Q: What surface of the target does this minibinder cover?

A: It lies across several strands and the adjoining loops of an OB-fold putative lipoprotein from Lactococcus. The structures and outcomes discussed here all come from computation, not from measurement.

Q: The target sequence is: MKKLGVLGVLLISTALLTGCSELGDQSQKTNKTSSETTQQSSSEAPEIKITPVTFQQMVADYLANGVAADEKYKGQALEFEGTIKSITANPLGGSNVNIEAGNYTDNPFMKTNAVIAFSDENAKKLVSGQSYKFTAIGNGAVIMDGWVNTLNFQAN

The starting binder is: SRILLLILINNLRSQNEKLGPFIDDLIERVYERYERNGGDDDEEEDEEIIDEVIESFADENDGDPDELKGLREFLRRVVKFVKRILKSQ

Predicted complex (target, then binder):
Amino acid sequence: MKKLGVLGVLLISTALLTGCSELGDQSQKTNKTSSETTQQSSSEAPEIKITPVTFQQMVADYLANGVAADEKYKGQALEFEGTIKSITANPLGGSNVNIEAGNYTDNPFMKTNAVIAFSDENAKKLVSGQSYKFTAIGNGAVIMDGWVNTLNFQAN
Amino acid sequence: SRILLLILINNLRSQNEKLGPFIDDLIERVYERYERNGGDDDEEEDEEIIDEVIESFADENDGDPDELKGLREFLRRVVKFVKRILKSQ
């Protein structure tokens, strides 16, 4: 029953990635421009590298080498397009914006989901069925024996 | 580990809404077996659970043999992943 260790593992991963609250929604904290408050107005994300990605490329990279893919994507500001499939509550708080990222297997049940963690406040500004260009922090993947089940991202 | 399984279920439901109740049943049965057996792994029991879940799905839906093969592989992947979560404690 009480598998608190497993809960701790998941929570630790989430906590590491949700530590961006001190950044606001300016950018990620990973040795980027962590001093958020300063250039809200005049300059765009001045030194922040926002990497355009596709779900297809991310899936391929995670299948080839998950450690290398995490080095490439996890903690990085990524830009991608997606159509929101649903917006659901996260059991640990906040909202999940779910995007169908495609099917990269021969099995119709084994699709890939992109999940962007949003605050409830910001998630309510989004509309299911609509397409957006998202900027979010890569937050790892869930891989099930050669199947990339989920690509995780963190927004505000 | 229950919270981790709830997050997994929530994510899997969003991918295949029709499968939600069956995924719930699958994960709950795997979890209960794991607790009952003190963490012992038993692939034969895994297949029995999967068989029963597939039968329940086929009974409530128009089971297509091709869909059932894909569903079995899907459920095996989910069971393997759930067991990895449970063993990582």

How do the two meet?

A: Binder helix 1 runs past target L92, K85, N113 and N149. Helix 4 faces the target loop around F109 and the stretch from V142 to W147. Each design is compared with its parent, the best design up to that point.

Q: Binder L12, in helix 1, grazes target W147 and N149. I claim L12I is a better binder than the parent. Agree or disagree?

A: Disagree; it is predicted to bind worse. I12 has no steady target contact, and binder N11 loses its hydrogen bond to target T150. Branching nearer the backbone may disturb how the helix sits.

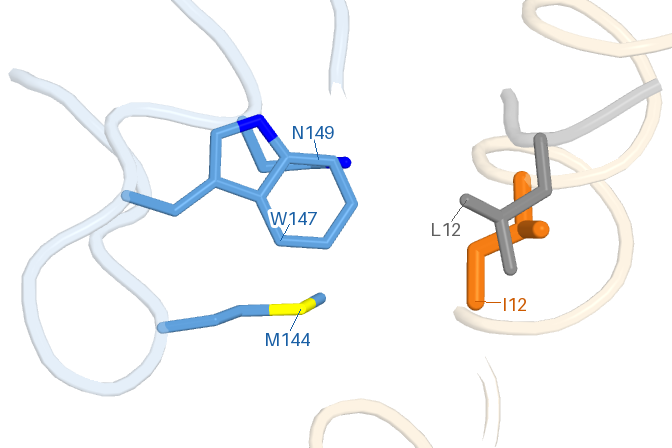
L12I near target M144, W147 and N149, with the old side chain gray, the new one orange and target residues blue. Only one of the repeated predictions is pictured each time, with dashes for its possible hydrogen bonds; some don't hold up in repeat predictions, and the text doesn't count them.

Q: Binder E35, in helix 2, is off the interface, while F81, in helix 4, rests against target V142 and M144. What's the verdict on E35L/F81L?

A: Unfavorable: weaker predicted binding. L35 stays off the target, and L81 reaches only M144. Losing the broad ring is a plausible cause, though the changes aren't separated.

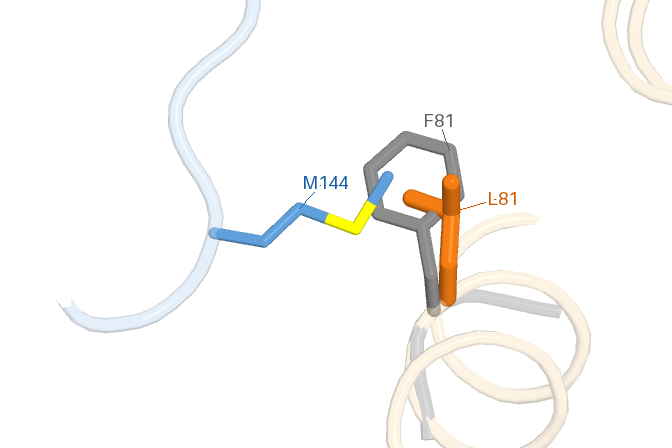
F81L beside target M144, with the old binder laid onto the new pose.

Q: Binder F74, in helix 4, nestles among target F109, M110 and W147. Is F74K an upgrade or a downgrade?

A: A large predicted downgrade. The binder can't be placed reliably, so its new contacts are unknown. A charged lysine probably makes a poor substitute for a ring in this hydrophobic cluster.

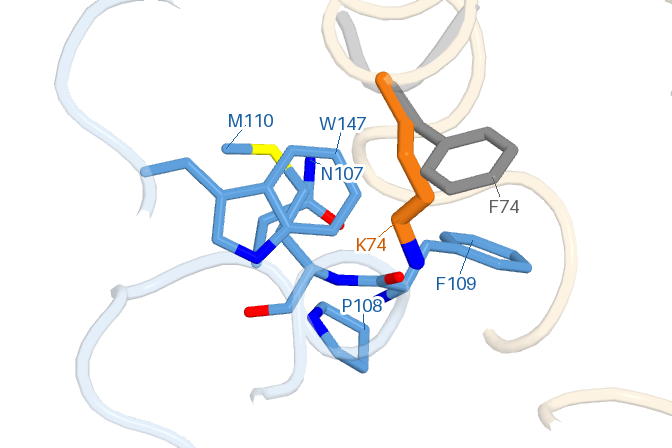
F74K laid onto the parent's pose, near target F109, M110 and W147.

Q: Binder E73, also in helix 4, only brushes target N107 and M110. Does E73V make the binder less sticky?

A: No, it is predicted to be about equally sticky. Valine keeps both light contacts. Binder R84 gains a salt bridge to target D145, while binder N11 loses its bond to target T150, perhaps an even trade. The change isn't kept.

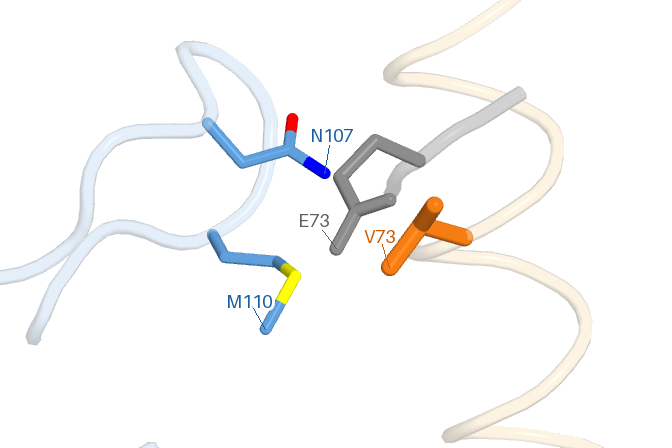
E73V beside target N107 and M110.

Q: Binder N11, in helix 1, hydrogen-bonds to target N113, N149 and T150, and binder F81 meets target V142 and M144. Does N11L/F81I gain affinity?

A: No, it sharply reduces predicted affinity. L11 can't form those side-chain bonds and only skims the surface, while I81 holds just M144. Other contacts also go, including binder R77 with target W147. Either change, or both, could be responsible.

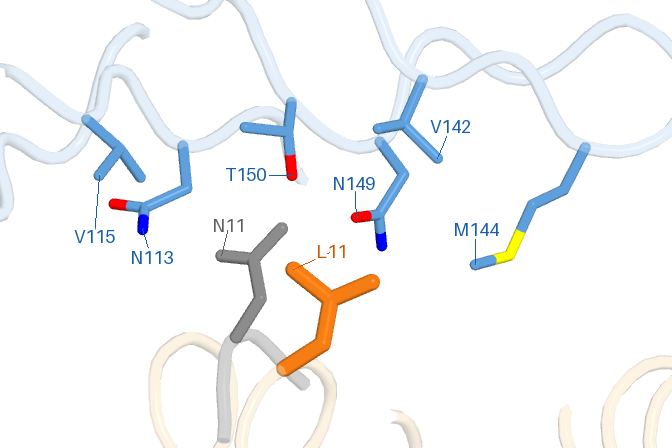
N11L among target N113, V142, M144, N149 and T150.

Q: Binder I3, early in helix 1, leans on target L92. Suppose I say I3V binds better. Do you agree?

A: I disagree; the prediction is about equal, and the parent stays. Valine still reaches L92, so a slightly smaller hydrophobic side chain seems sufficient.

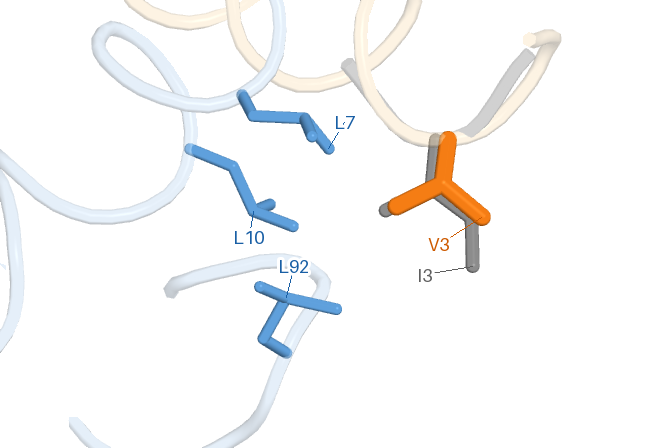
I3V near target L7, L10 and L92.

Q: Binder L19, in helix 2, touches target F109, while L86, in helix 4, has no steady target contact. What's the verdict on L19I/L86Y?

A: Unfavorable, with weaker computed binding. Neither new residue holds the target, and binder I3 and K80 lose packing as the pose shifts. Leucine's shape may suit F109 better, but L86Y could contribute too.

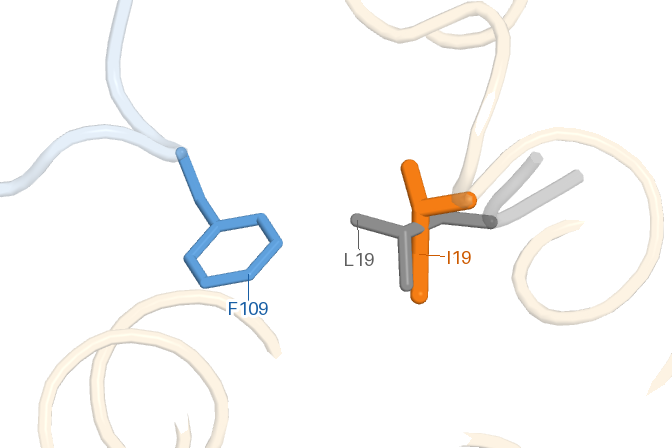
L19I beside target F109.

Q: Back to binder E73 and its light touch on target N107 and M110: is E73A an upgrade or a downgrade?

A: Neither; it is modelled as a sideways move and isn't kept. Alanine grazes only N107, and binder Q15 loses a backbone hydrogen bond to target K85. With valine also tolerated, this side chain appears to matter little.

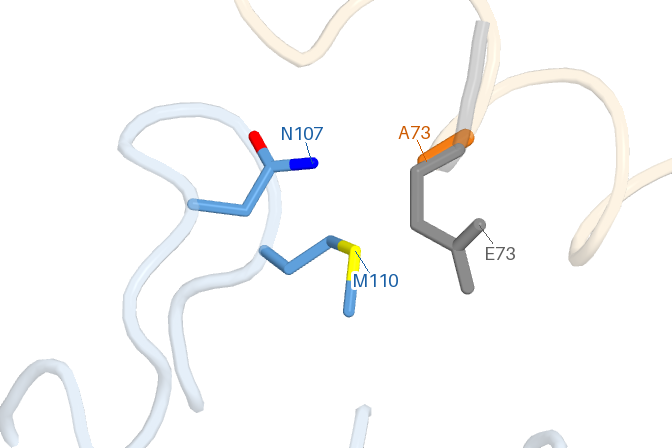
E73A near target N107 and M110.

Q: In helix 1, L4R/N11R replaces a leucine without steady target contact and the asparagine bonded to target N113, N149 and T150. Does the binder become less sticky?

A: No, its predicted stickiness is about the same, so the parent stands. R4 stays off the target, while R11 lies against target V115 and hydrogen-bonds to N152. These contacts may make up for the old bonds.

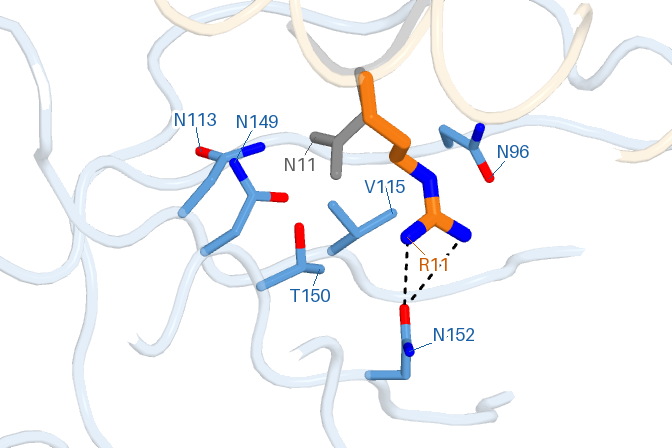
N11R among target N113, V115, N149, T150 and N152.

Q: Binder S1, at the chain's tip, is off the interface, and L71, in helix 4, presses against target F109. Does S1D/L71M gain affinity?

A: No, predicted affinity falls. D1 makes no steady contact and M71 still meets F109, so the contacts don't explain the loss.

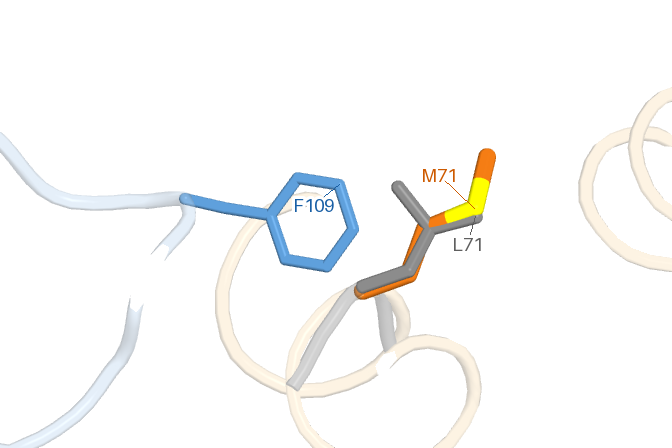
L71M beside target F109, with the old binder laid onto the new pose.

Q: Binder G70, in helix 4, hydrogen-bonds through its backbone to target N107. My claim is that G70D binds better. Agree or disagree?

A: Agree, it is predicted to bind better, and it becomes the parent. Aspartate keeps the backbone bond and adds packing against target N107, P108 and F109. It probably fills space that glycine leaves empty; whether its charge matters is unclear.

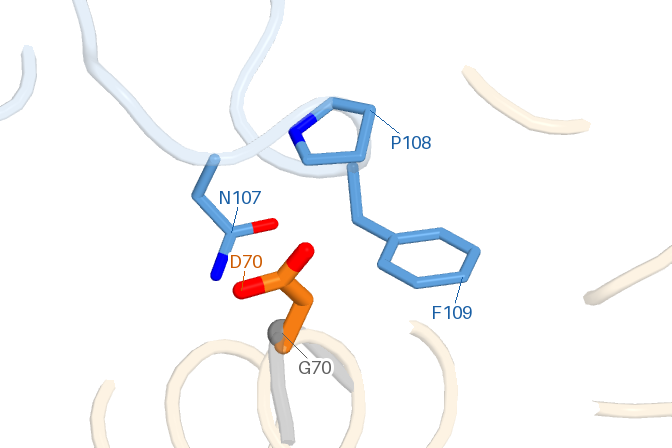
G70D near target N107, P108 and F109, with the old binder laid onto the new pose.

Q: Binder L6, in helix 1, contacts target P91, and binder F81 spans target V142 and M144. With G70D in place, what's the verdict on L6Y/F81I?

A: Unfavorable: much weaker predicted binding. Y6 retains P91, but I81 loses V142, and new hydrogen bonds elsewhere don't appear to compensate. Both designs containing F81I fare far worse, which casts suspicion on it without isolating it.

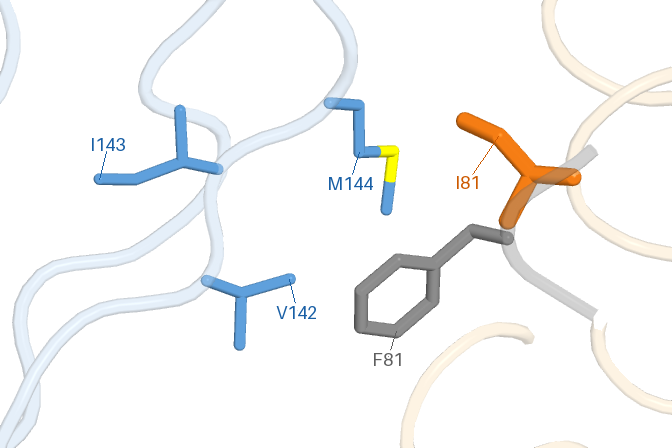
F81I near target V142, I143 and M144.

Q: In helix 2, L19Q/E32D changes the leucine against target F109 and a glutamate off the interface. Upgrade or downgrade?

A: A predicted downgrade. Q19 still touches F109, and D32 has no steady target contact. A polar amide may be a poorer partner for that ring, although an effect of E32D can't be excluded.

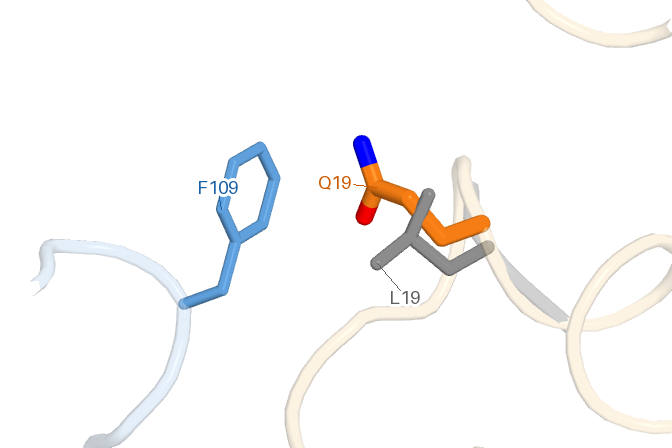
L19Q beside target F109, with the old binder laid onto the new pose.

Q: Binder N16, in the loop after helix 1, hydrogen-bonds to the backbone of target F109. Does N16L leave the binder less sticky?

A: Yes, far less sticky in the prediction. Leucine only brushes target K85 and F109, and its side chain can't make that bond. Asparagine may also help shape the turn between the binder's helices.

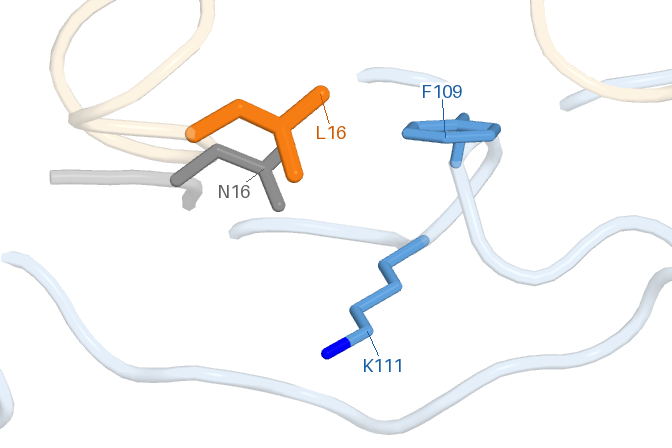
N16L near target F109 and K111.

Q: In helix 4, binder R77 lies along target M110, D145 and W147 and bonds to D145's backbone, while binder F81 covers target V142 and M144. Does R77G/F81Y gain affinity?

A: Yes, predicted affinity improves, and both changes join G70D in the parent. G77 only grazes target M144 and W147, but Y81 spans V142, I143 and M144. In the shifted pose, binder N10 meets target P91, binder V78 meets target M144, and binder R84 bonds to the backbone of target I143, though binder N16 loses its bond. Removing arginine's bulk while keeping a ring at 81 may let the helix settle differently, but neither change can take the credit alone.

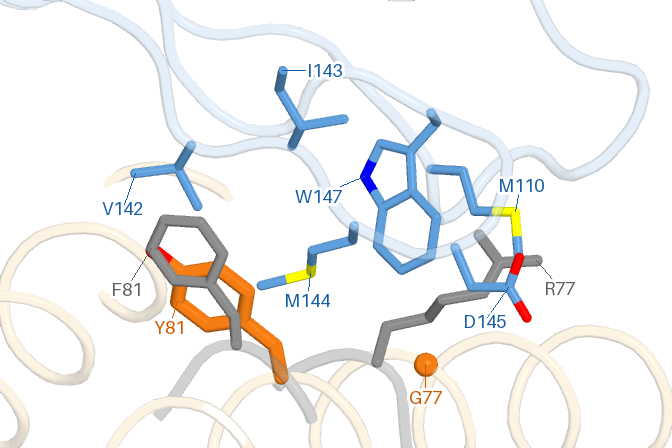
R77G/F81Y among target M110, V142, I143, M144, D145 and W147.

Q: Binder L12 now lightly touches target M144 and N149. I claim L12N beats this parent. Agree?

A: No; it is expected to bind worse. N12 grazes only N149, binder Q15 loses a hydrogen bond to that residue, and binder Y81 loses target I143. Since isoleucine also does worse here, leucine may help position neighboring parts of the binder.

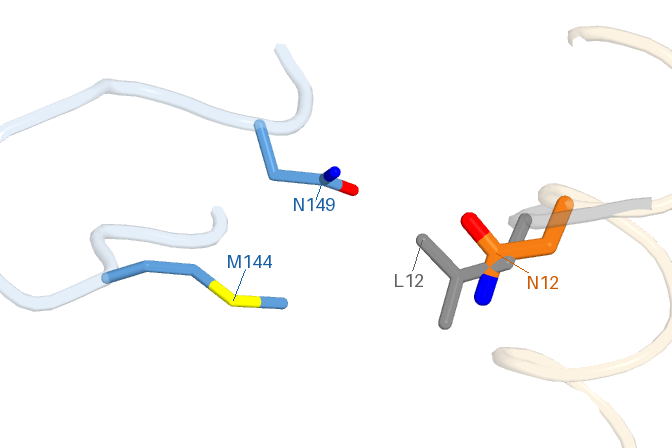
L12N beside target M144 and N149.

Q: Which design is best overall?

A: G70D/R77G/F81Y, which is predicted to bind far better than the start and has a confidently modelled interface. Its sequence is: SRILLLILINNLRSQNEKLGPFIDDLIERVYERYERNGGDDDEEEDEEIIDEVIESFADENDGDPDELKDLREFLRGVVKYVKRILKSQ

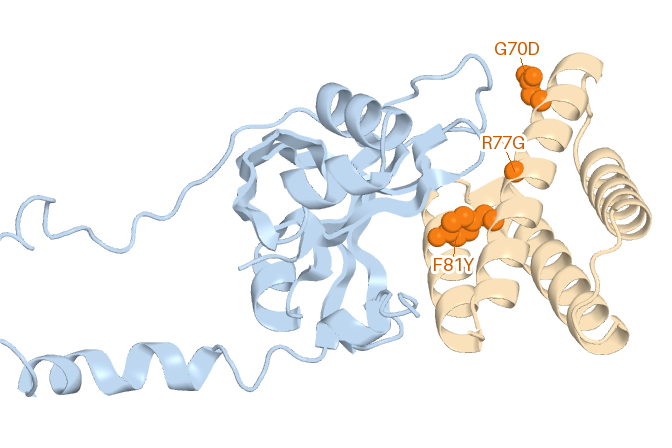
The final complex, with the target pale blue, the binder pale orange and side chains that differ from the start as orange spheres.

Q: So what does this target want from a binder?

A: The predictions favor hydrophobic cover around target F109, M110 and W147, supplied by binder F74 and leucines at 19 and 71, with D70 fitting against the same loop. Along target V142 to M144, they favor an aromatic residue at binder 81, best as tyrosine together with G77, supported by V78 and R84. Binder S14 and Q15 supply hydrogen bonds, binder K80 pairs with target D145, and binder I3 and I7 cover target L92.

Binder positions 3 and 73 tolerate the smaller side chains tried, and 11 appears to accept arginine. The predictions argue against lysine at 74, leucine at 16 and replacing L12, despite its slight contact. Less directly, since the evidence comes from paired changes, they also discourage swapping the leucines at 19 and 71 or trading the ring at 81 for an aliphatic side chain.